# Minibinder design against an ESAT-6-like protein from Euzebya

The binder covers a long helical surface of an ESAT-6-like protein from Euzebya, where aliphatic and aromatic side chains lie between charged edges. The binder has 69 residues and brings two helices, the loop between them and a C-terminal tail to this surface.

Target sequence: MSVIRANHEEITRMAGRVGQAAVVAQEEIASCRSQLSSLNDSFTGETAAAFQTRYEEWNTAAAELTTALDTLGRWLQERGDLIAEWDTRNAASVLS

Starting binder sequence: QDDDDKEELAEILLDVAKLIKKFMPASAAIGIPTTATEILTEIVADIYEELNEDPDKFTPPDDEEEEEE

The two are predicted to dock like this:
């Protein structure tokens, strides 16, 4: 039994794990962004400036992380697909 | 080629890890729990460990037979 035939399934599972975690992260980020935006509107003076700086840093980090997770998930899915195509094309010859 | 794929994945994983390390303290500074980042940290570590242990897993073979040769 070929180890190569099992690899695409494992890679696809990794892509799925990344995708599910990215969905959870995006939902947490969206909920927090809404709550923090409302809270930020309530602050004034030096407190508002300090909070805005922290919020902007958080918001930038959240966006960058979301983009990087999308890149990772897509990369893993593409490689899983490529390996699956190879396995399909060569299944008969490998089995002989 | 195989080396390019391995380097590409390693770079992506390091970028994600760096961004998690940036995101976690930013979240803590404003009092936000980061359940997803704990899960993501584990996933990234698992994938990176697998890349180090079995890097050929992540690339299609170049028509090689199994290691029976």
């Amino acid at each position: 039994m070929s180890v190569i035939r099992a690899n695409h399934e494992e890679i696809t599972r990794m892509a799925g794990r990344v995708g599910q975690a990215a969905v959870v992260a995006q939902e947490e980020i969206a909920s927090c962004r809404s709550q923090l935006s409302s809270l930020n509107d309530s602050f004034t003076g030096e407190t508002a400036a300090a909070f805005q700086t922290r919020y902007e840093e958080w918001n930038t980090a959240a966006a960058e992380l979301t983009t990087a997770l999308d890149t990772l998930g897509r990369w893993l899915q593409e490689r899983g697909d490529l390996i699956a195509e190879w396995d399909t094309r060569n299944a008969a010859s490998v089995l002989s | 080629q195989d080396d390019d794929d391995k380097e590409e994945l390693a770079e992506i994983l390091l970028d994600v890890a760096k961004l998690i390390k940036k995101f976690m303290p930013a979240s803590a500074a404003i009092g936000i729990p980061t359940t997803a980042t704990e899960i993501l940290t584990e996933i990234v570590a698992d994938i990176y460990e697998e890349l180090n242990e079995d890097p050929d897993k992540f690339t299609p073979p170049d028509d090689e037979e199994e290691e029976e040769e």

All structures and outcomes here come from computation, and none has been measured in an experiment. Each step is compared with the template, meaning the best design so far. Changes always refer to binder residues.

## Ile32Leu/Thr34Val

With Ile32Leu/Thr34Val, predicted binding is essentially unchanged. Both positions lie in the loop between the binder's helices. Leu32 rests against the target's Cys32, Leu36 and Trp58 just as isoleucine does, which is reasonable for two hydrophobic isomers, and position 34 has no lasting contact as either residue. The binder's Ala36 loses touch with target Val24. The starting design remains the template.

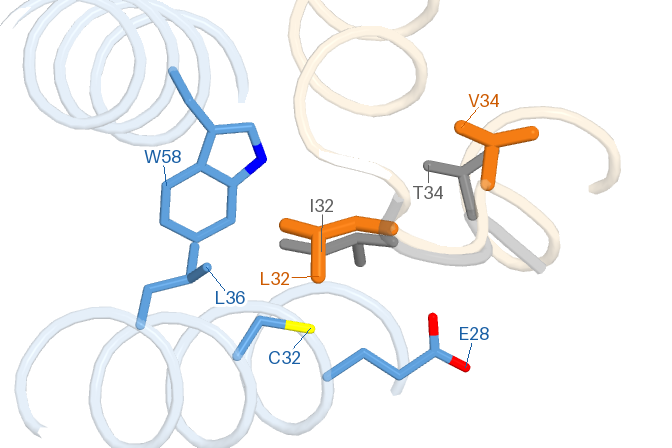
Ile32Leu/Thr34Val near target Glu28, Cys32, Leu36 and Trp58, with old side chains in gray, new ones in orange and target residues in blue. Throughout, dashed lines are the polar contacts of just the one model drawn; the text follows the consensus of the predictions, so the two can differ.

## Leu13Tyr/Glu64Phe/Glu66Asp

Leu13Tyr/Glu64Phe/Glu66Asp ranks far worse and is discarded. In the template, Leu13 of the first helix meets target Leu72. In the binder's tail, Glu64 only grazes target Trp86 and Glu66 has no regular partner. The variant cannot be placed reliably, so its contacts are unknown. A large, polar-tipped ring may fit poorly where two leucines meet, but the tail changes could also contribute.

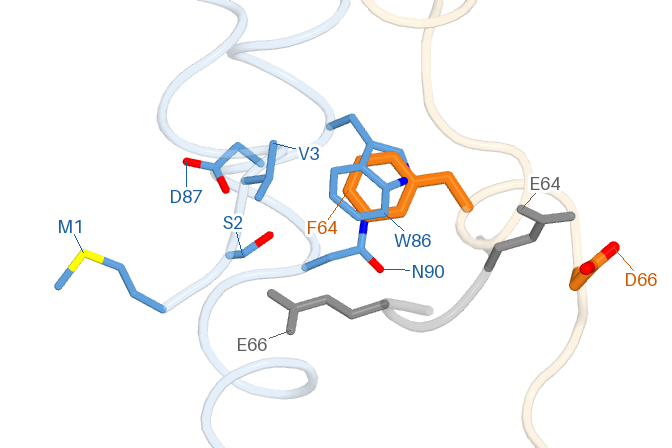
Glu64Phe/Glu66Asp, with the variant laid onto the template's pose, near target Met1, Ser2, Val3, Trp86, Asp87 and Asn90.

## Ile43Val/Thr59Val

Ile43Val/Thr59Val makes no appreciable difference to the ranking. In the second helix, Val43 keeps isoleucine's contact with target Arg17 and adds Val18, so the shorter branched side chain appears adequate. Position 59 in the tail merely brushes target Ile83 before and after. Neither change is kept.

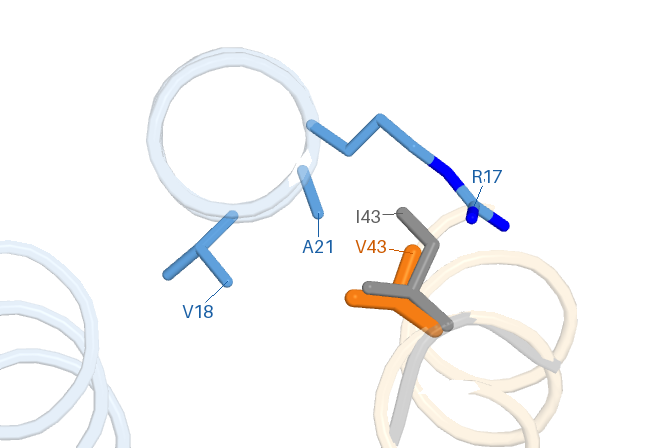
Ile43Val beside target Arg17, Val18 and Ala21.

## Phe23Tyr

The predicted effect of Phe23Tyr is neutral. Phe23 projects from the first helix into a hydrophobic patch made of target Ile29, Trp58, Ala61, Ala62 and Leu65. Tyrosine preserves this packing and adds a hydrogen bond to Trp58. The bond may only repay the cost of taking a hydroxyl group out of water. The template keeps phenylalanine.

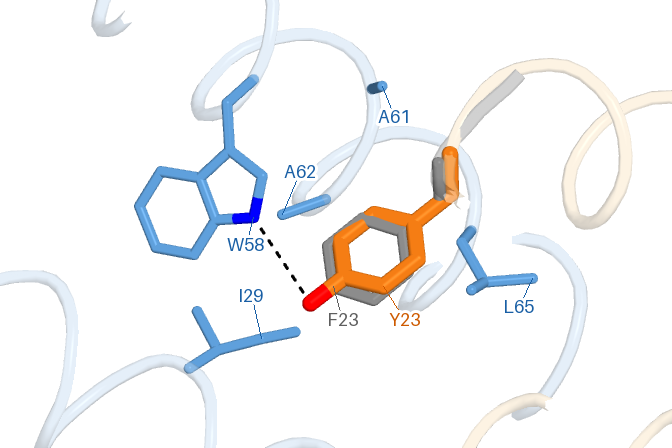
Phe23Tyr among target Ile29, Trp58, Ala61, Ala62 and Leu65.

## Glu8Lys

Glu8Lys leaves predicted affinity about where it was. Glu8, early in the first helix, lies against target Trp75, hydrogen bonds to it and forms a salt bridge with Arg79. Lysine retains only the packing, and the binder's Ala36 separates from target Val24. That a charge reversal is tolerated suggests these polar links contribute little. The change is not adopted.

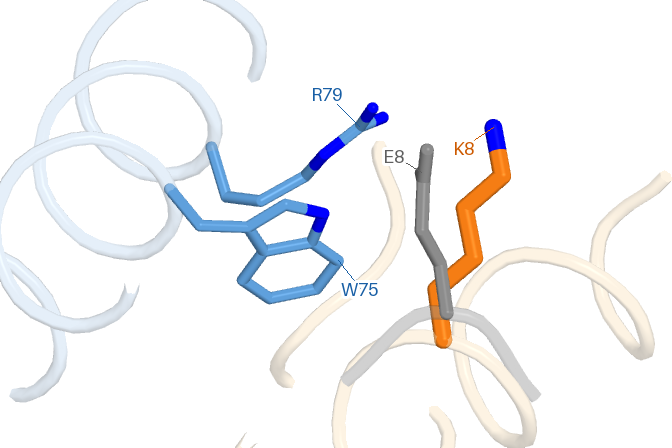
Glu8Lys next to target Trp75 and Arg79.

## Glu8Gln

Glu8Gln also ranks level with the template. Glutamine keeps the packing and hydrogen bond with target Trp75, and replaces the salt bridge to Arg79 with a hydrogen bond. Negative, positive and neutral residues thus fare alike here, perhaps because each can lay its methylene groups along the tryptophan ring. Glu8 stays.

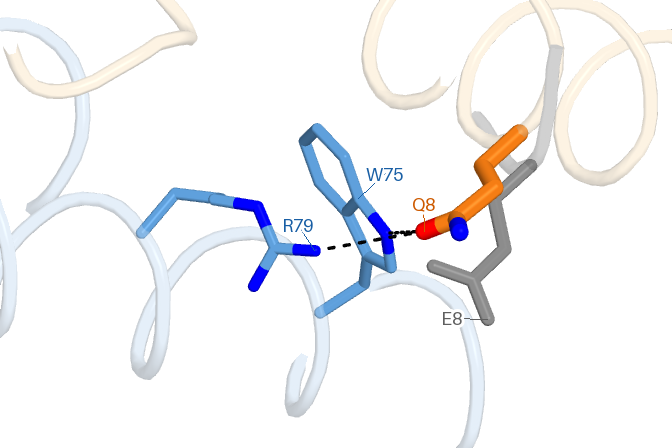
Glu8Gln with target Trp75 and Arg79.

## Ile12Val/Phe23Tyr/Phe58Tyr

Predicted binding is greatly reduced by Ile12Val/Phe23Tyr/Phe58Tyr. In the first helix, Ile12 spans target Thr71, Leu72 and Trp75, whereas valine reaches only Leu72. Tyr23 lacks phenylalanine's contact with target Ile29. In the tail, Tyr58 holds on to target Ile11, Trp75 and Leu76 but loses Met14. The binder's Glu50 also loses Met14, while Ile43 gains target Val18.

Since Phe23Tyr alone is neutral, the likelier causes are the shorter side chain at 12, the hydroxyl brought into a hydrophobic site at 58, or the combination. The template is retained.

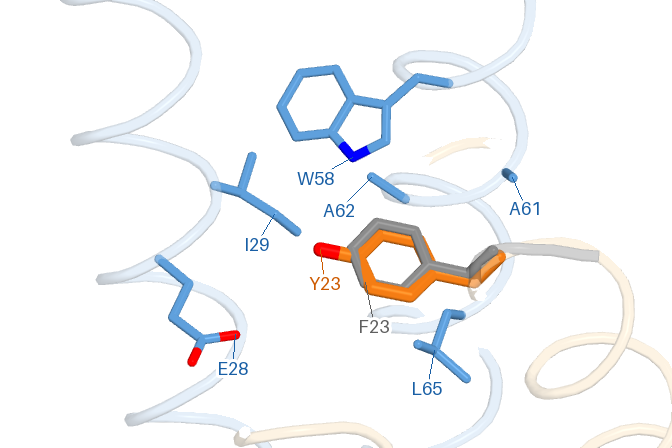
Phe23Tyr in the triple variant, with target Glu28, Ile29, Trp58, Ala61, Ala62 and Leu65.

## Val16Ala/Thr35Ser

Val16Ala/Thr35Ser ranks about the same as the template and is not carried forward. Val16 in the first helix contacts target Ala68 and Leu72, while alanine only skims Leu65 and Ala68. At the start of the second helix, Ser35 hydrogen bonds to target Glu28, which threonine hardly reaches. The binder's Ala36 loses target Val24. Either these differences are all minor, or the new bond offsets the lost packing.

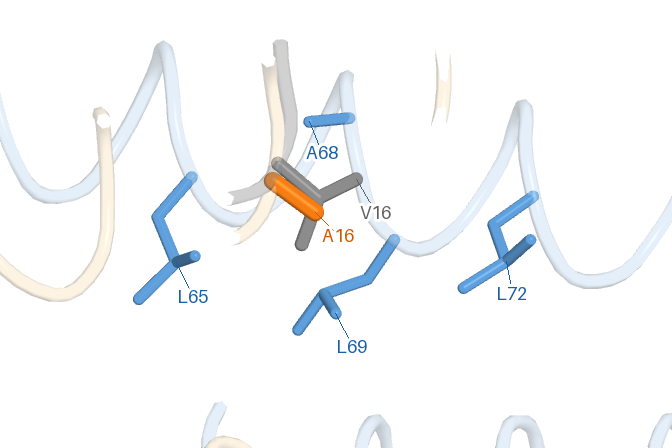
Val16Ala facing target Leu65, Ala68, Leu69 and Leu72.

## Ile32Thr/Thr34Val/Glu67Asp

For Ile32Thr/Thr34Val/Glu67Asp, the predicted effect is positive. Thr32 keeps isoleucine's contacts with target Cys32 and Leu36 but gives up packing against Trp58. Val34 now leans on target Glu28, and tail position 67 remains without a steady partner. Nearby, the binder's Ile30 gains target Phe51 and Tyr55, and the backbone of Thr35 hydrogen bonds to Glu28.

A smaller residue at 32 may let the loop and the end of the first helix settle closer. Val34 brought no gain alongside Leu32, which fits this reading, although no change is tested alone. This variant becomes the template.

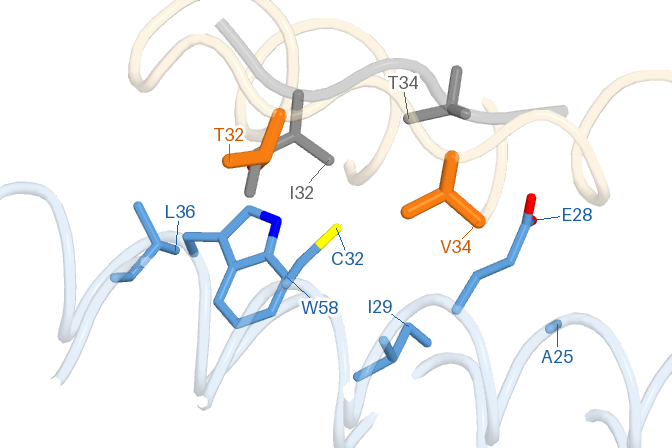
Ile32Thr/Thr34Val near target Ala25, Glu28, Ile29, Cys32, Leu36 and Trp58.

## Thr32Leu/Ile43Val/Lys57Met

Predicted affinity is lower with Thr32Leu/Ile43Val/Lys57Met. Leu32 restores packing against target Trp58, but the binder's Ile30 loses target Phe51 and Tyr55, and Val34 loses Glu28. Val43 again adds target Val18 to Arg17. In the tail, Lys57 touches target Asn7 and Ile11 and forms a salt bridge with Glu10, whereas uncharged methionine simply rests on Asn7 and Glu10.

Val43 was tolerated earlier, so added bulk at 32 and the missing salt bridge are the more plausible causes. None of these changes is kept.

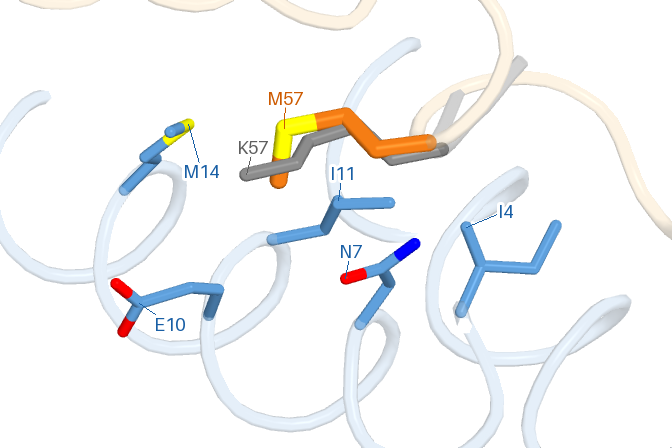
Lys57Met beside target Ile4, Asn7, Glu10, Ile11 and Met14.

## Phe23Pro/Pro33Ile/Phe58Trp

Phe23Pro/Pro33Ile/Phe58Trp has a strongly negative predicted effect and is rejected. No trustworthy binding mode emerges. Proline at 23 removes the ring that covers the patch around target Trp58 and Leu65, and it probably disrupts the first helix. Tryptophan may be too large for the site Phe58 occupies among target Ile11, Met14, Trp75 and Leu76. Pro33 in the connecting loop has only a glancing contact with target Cys32. The loss cannot be assigned to any one change.

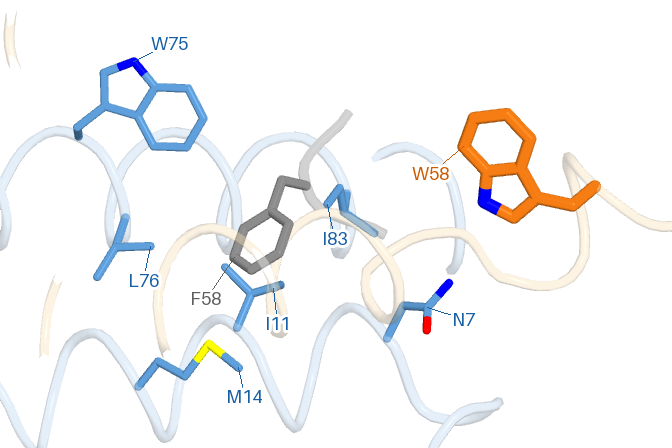
Phe58Trp, with the variant laid onto the template's pose, among target Asn7, Ile11, Met14, Trp75, Leu76 and Ile83.

## Val16Thr

Val16Thr neither raises nor lowers predicted affinity noticeably. Threonine resembles valine in shape but has a hydroxyl in place of a methyl group, and it keeps target Ala68 while losing Leu72. Together with the alanine variant, this suggests that position 16 depends little on reaching Leu72. The template is unchanged.

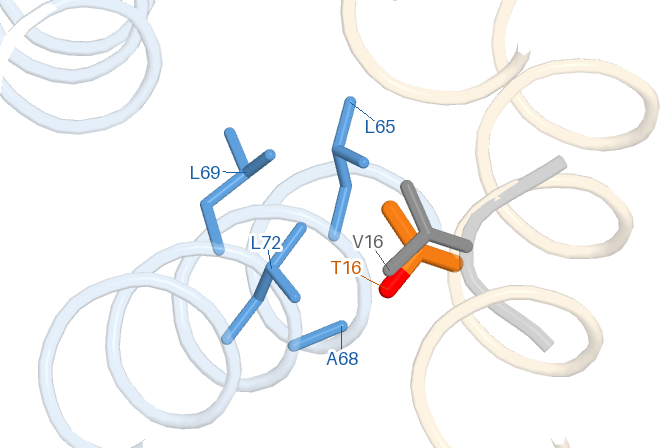
Val16Thr facing target Leu65, Ala68, Leu69 and Leu72.

## Leu13Phe/Ala26Arg/Ser27Thr

The ranking is much worse for Leu13Phe/Ala26Arg/Ser27Thr. All three positions are in the first helix, where Leu13 meets target Leu72, Ala26 sits against Trp58 and Ser27 lightly touches the same tryptophan. The variant has no dependable placement on the target. Arginine and branched threonine may crowd Trp58, and an aromatic residue at 13 again accompanies a large predicted loss, though it is never tried alone. The changes are dropped.

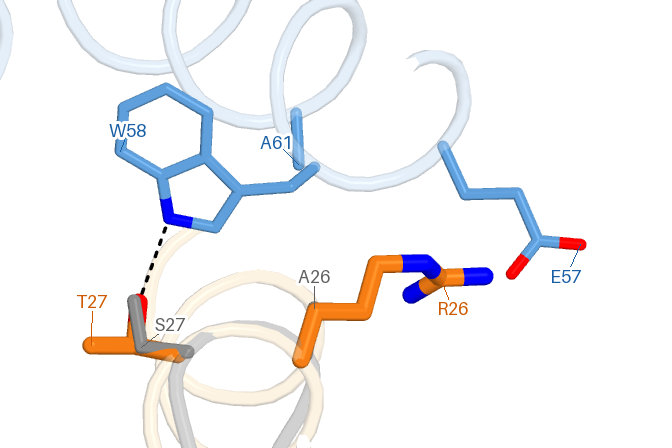
Ala26Arg/Ser27Thr near target Glu57, Trp58 and Ala61.

## Thr35Pro/Pro60Leu

Thr35Pro/Pro60Leu improves predicted binding. Pro35 trades threonine's hydrogen bonds with target Glu28 for packing against it, and Val34 gains target Ile29. Proline is often well suited to the start of a helix and may steady this turn.

In the tail, Leu60 contacts target Leu82 and Ile83 as proline does, but with a longer side chain and a freer backbone. That may help the tail settle, since the backbone of the binder's Phe58 now hydrogen bonds to target Arg79, and Asp62 bonds to target Trp86. Either change could account for the gain, and both enter the template.

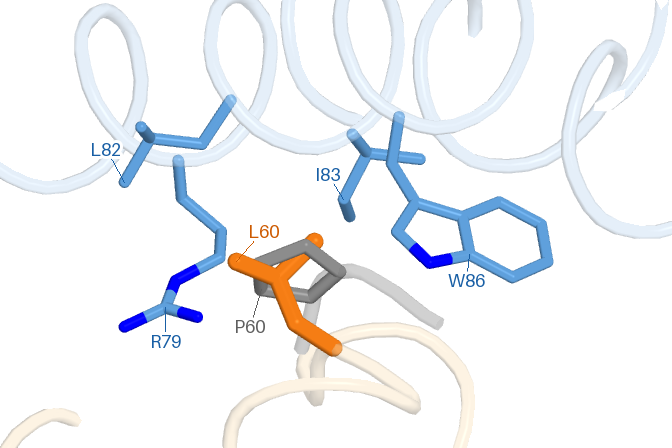
Pro60Leu beside target Arg79, Leu82, Ile83 and Trp86.

## Pro33Lys

Pro33Lys ranks better and gives the new template. Like proline, lysine scarcely touches target Cys32, so direct contacts do not explain the result. Elsewhere, the binder's Ser27 gains a hydrogen bond to target Trp58, and Asp62 loses its bond to Trp86. Removing proline may relax the loop, or a positive charge may help a very acidic binder approach the target's glutamates.

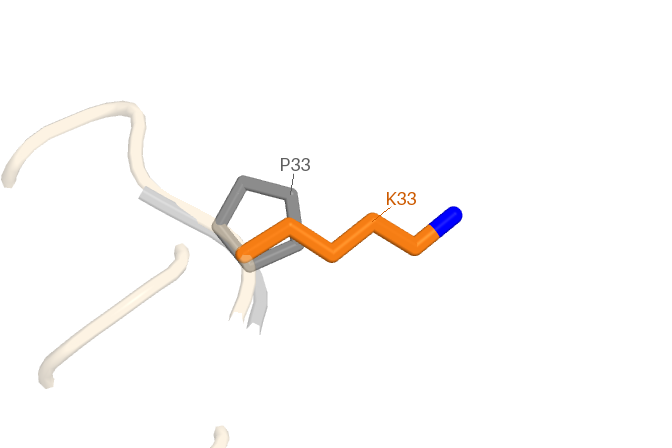
Pro33Lys, with no target residue close enough to be drawn.

## Glu42Lys/Glu50Thr/Thr59Ala

Predicted binding holds steady with Glu42Lys/Glu50Thr/Thr59Ala. Position 42 in the second helix has no persistent target contact with either charge. Thr50 keeps the contact with target Met14 and removes a negative charge near Glu10, but the expected relief of repulsion brings no net gain. Ala59 grazes target Arg79 as well as Ile83, and the binder's Lys57 loses target Ile11. The template stays as it is.

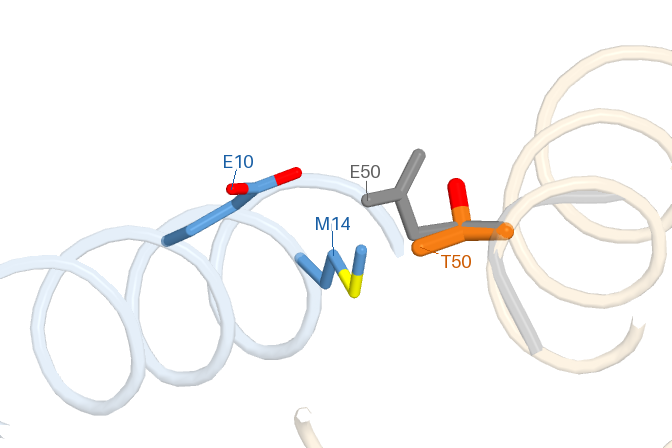
Glu50Thr near target Glu10 and Met14.

## The resulting design

The best design overall is the template reached with Pro33Lys. It carries Ile32Thr/Pro33Lys/Thr34Val/Thr35Pro/Pro60Leu/Glu67Asp, ranks far better than the start and has a confidently predicted interface.

Final binder sequence: QDDDDKEELAEILLDVAKLIKKFMPASAAIGTKVPATEILTEIVADIYEELNEDPDKFTLPDDEEEDEE

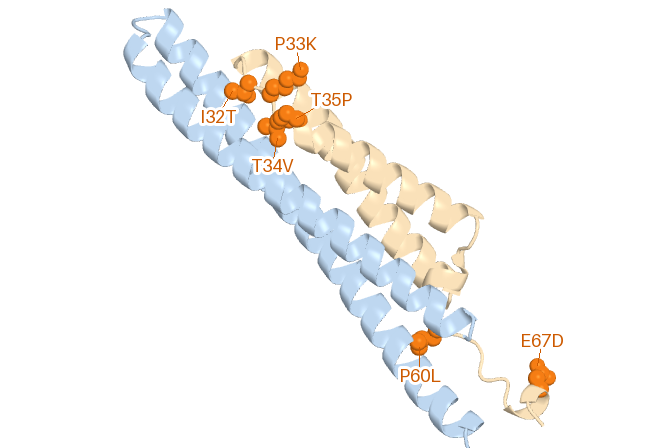
The whole final complex, with the target in pale blue, the binder in pale orange and side chains that differ from the start as orange spheres.

## What this target wants from a binder

The predictions favor keeping a hydrophobic core of contacts. This includes the binder's Ile12 and Leu13 against target Leu72, an aromatic ring at 23 beside target Trp58 and Leu65, and Ile30 reaching target Phe51 and Tyr55. In the tail, it includes Phe58 among target Ile11, Met14, Trp75 and Leu76. Small residues at binder positions 26 and 27 leave room for the target's Trp58.

Most of the retained changes cluster around the connecting loop, where the predictions favor compact Thr32, lysine over proline at 33, and Val34 and Pro35 against target Glu28. Leu60 against target Leu82 and Ile83 belongs to the same design, and Lys57 seems worth keeping opposite target Glu10. Binder positions 8, 16, 42, 43, 50 and 59 appear tolerant of the changes tried.

The modelled results argue against aromatic residues at 13, proline at 23, larger side chains at 26, 27, 32 or 58, and shortening Ile12, though each of these warnings rests on combined changes. Added hydrogen bonds or salt bridges at the edges should not be assumed to raise predicted affinity, and the fit of the hydrophobic side chains and the loop appears to matter more.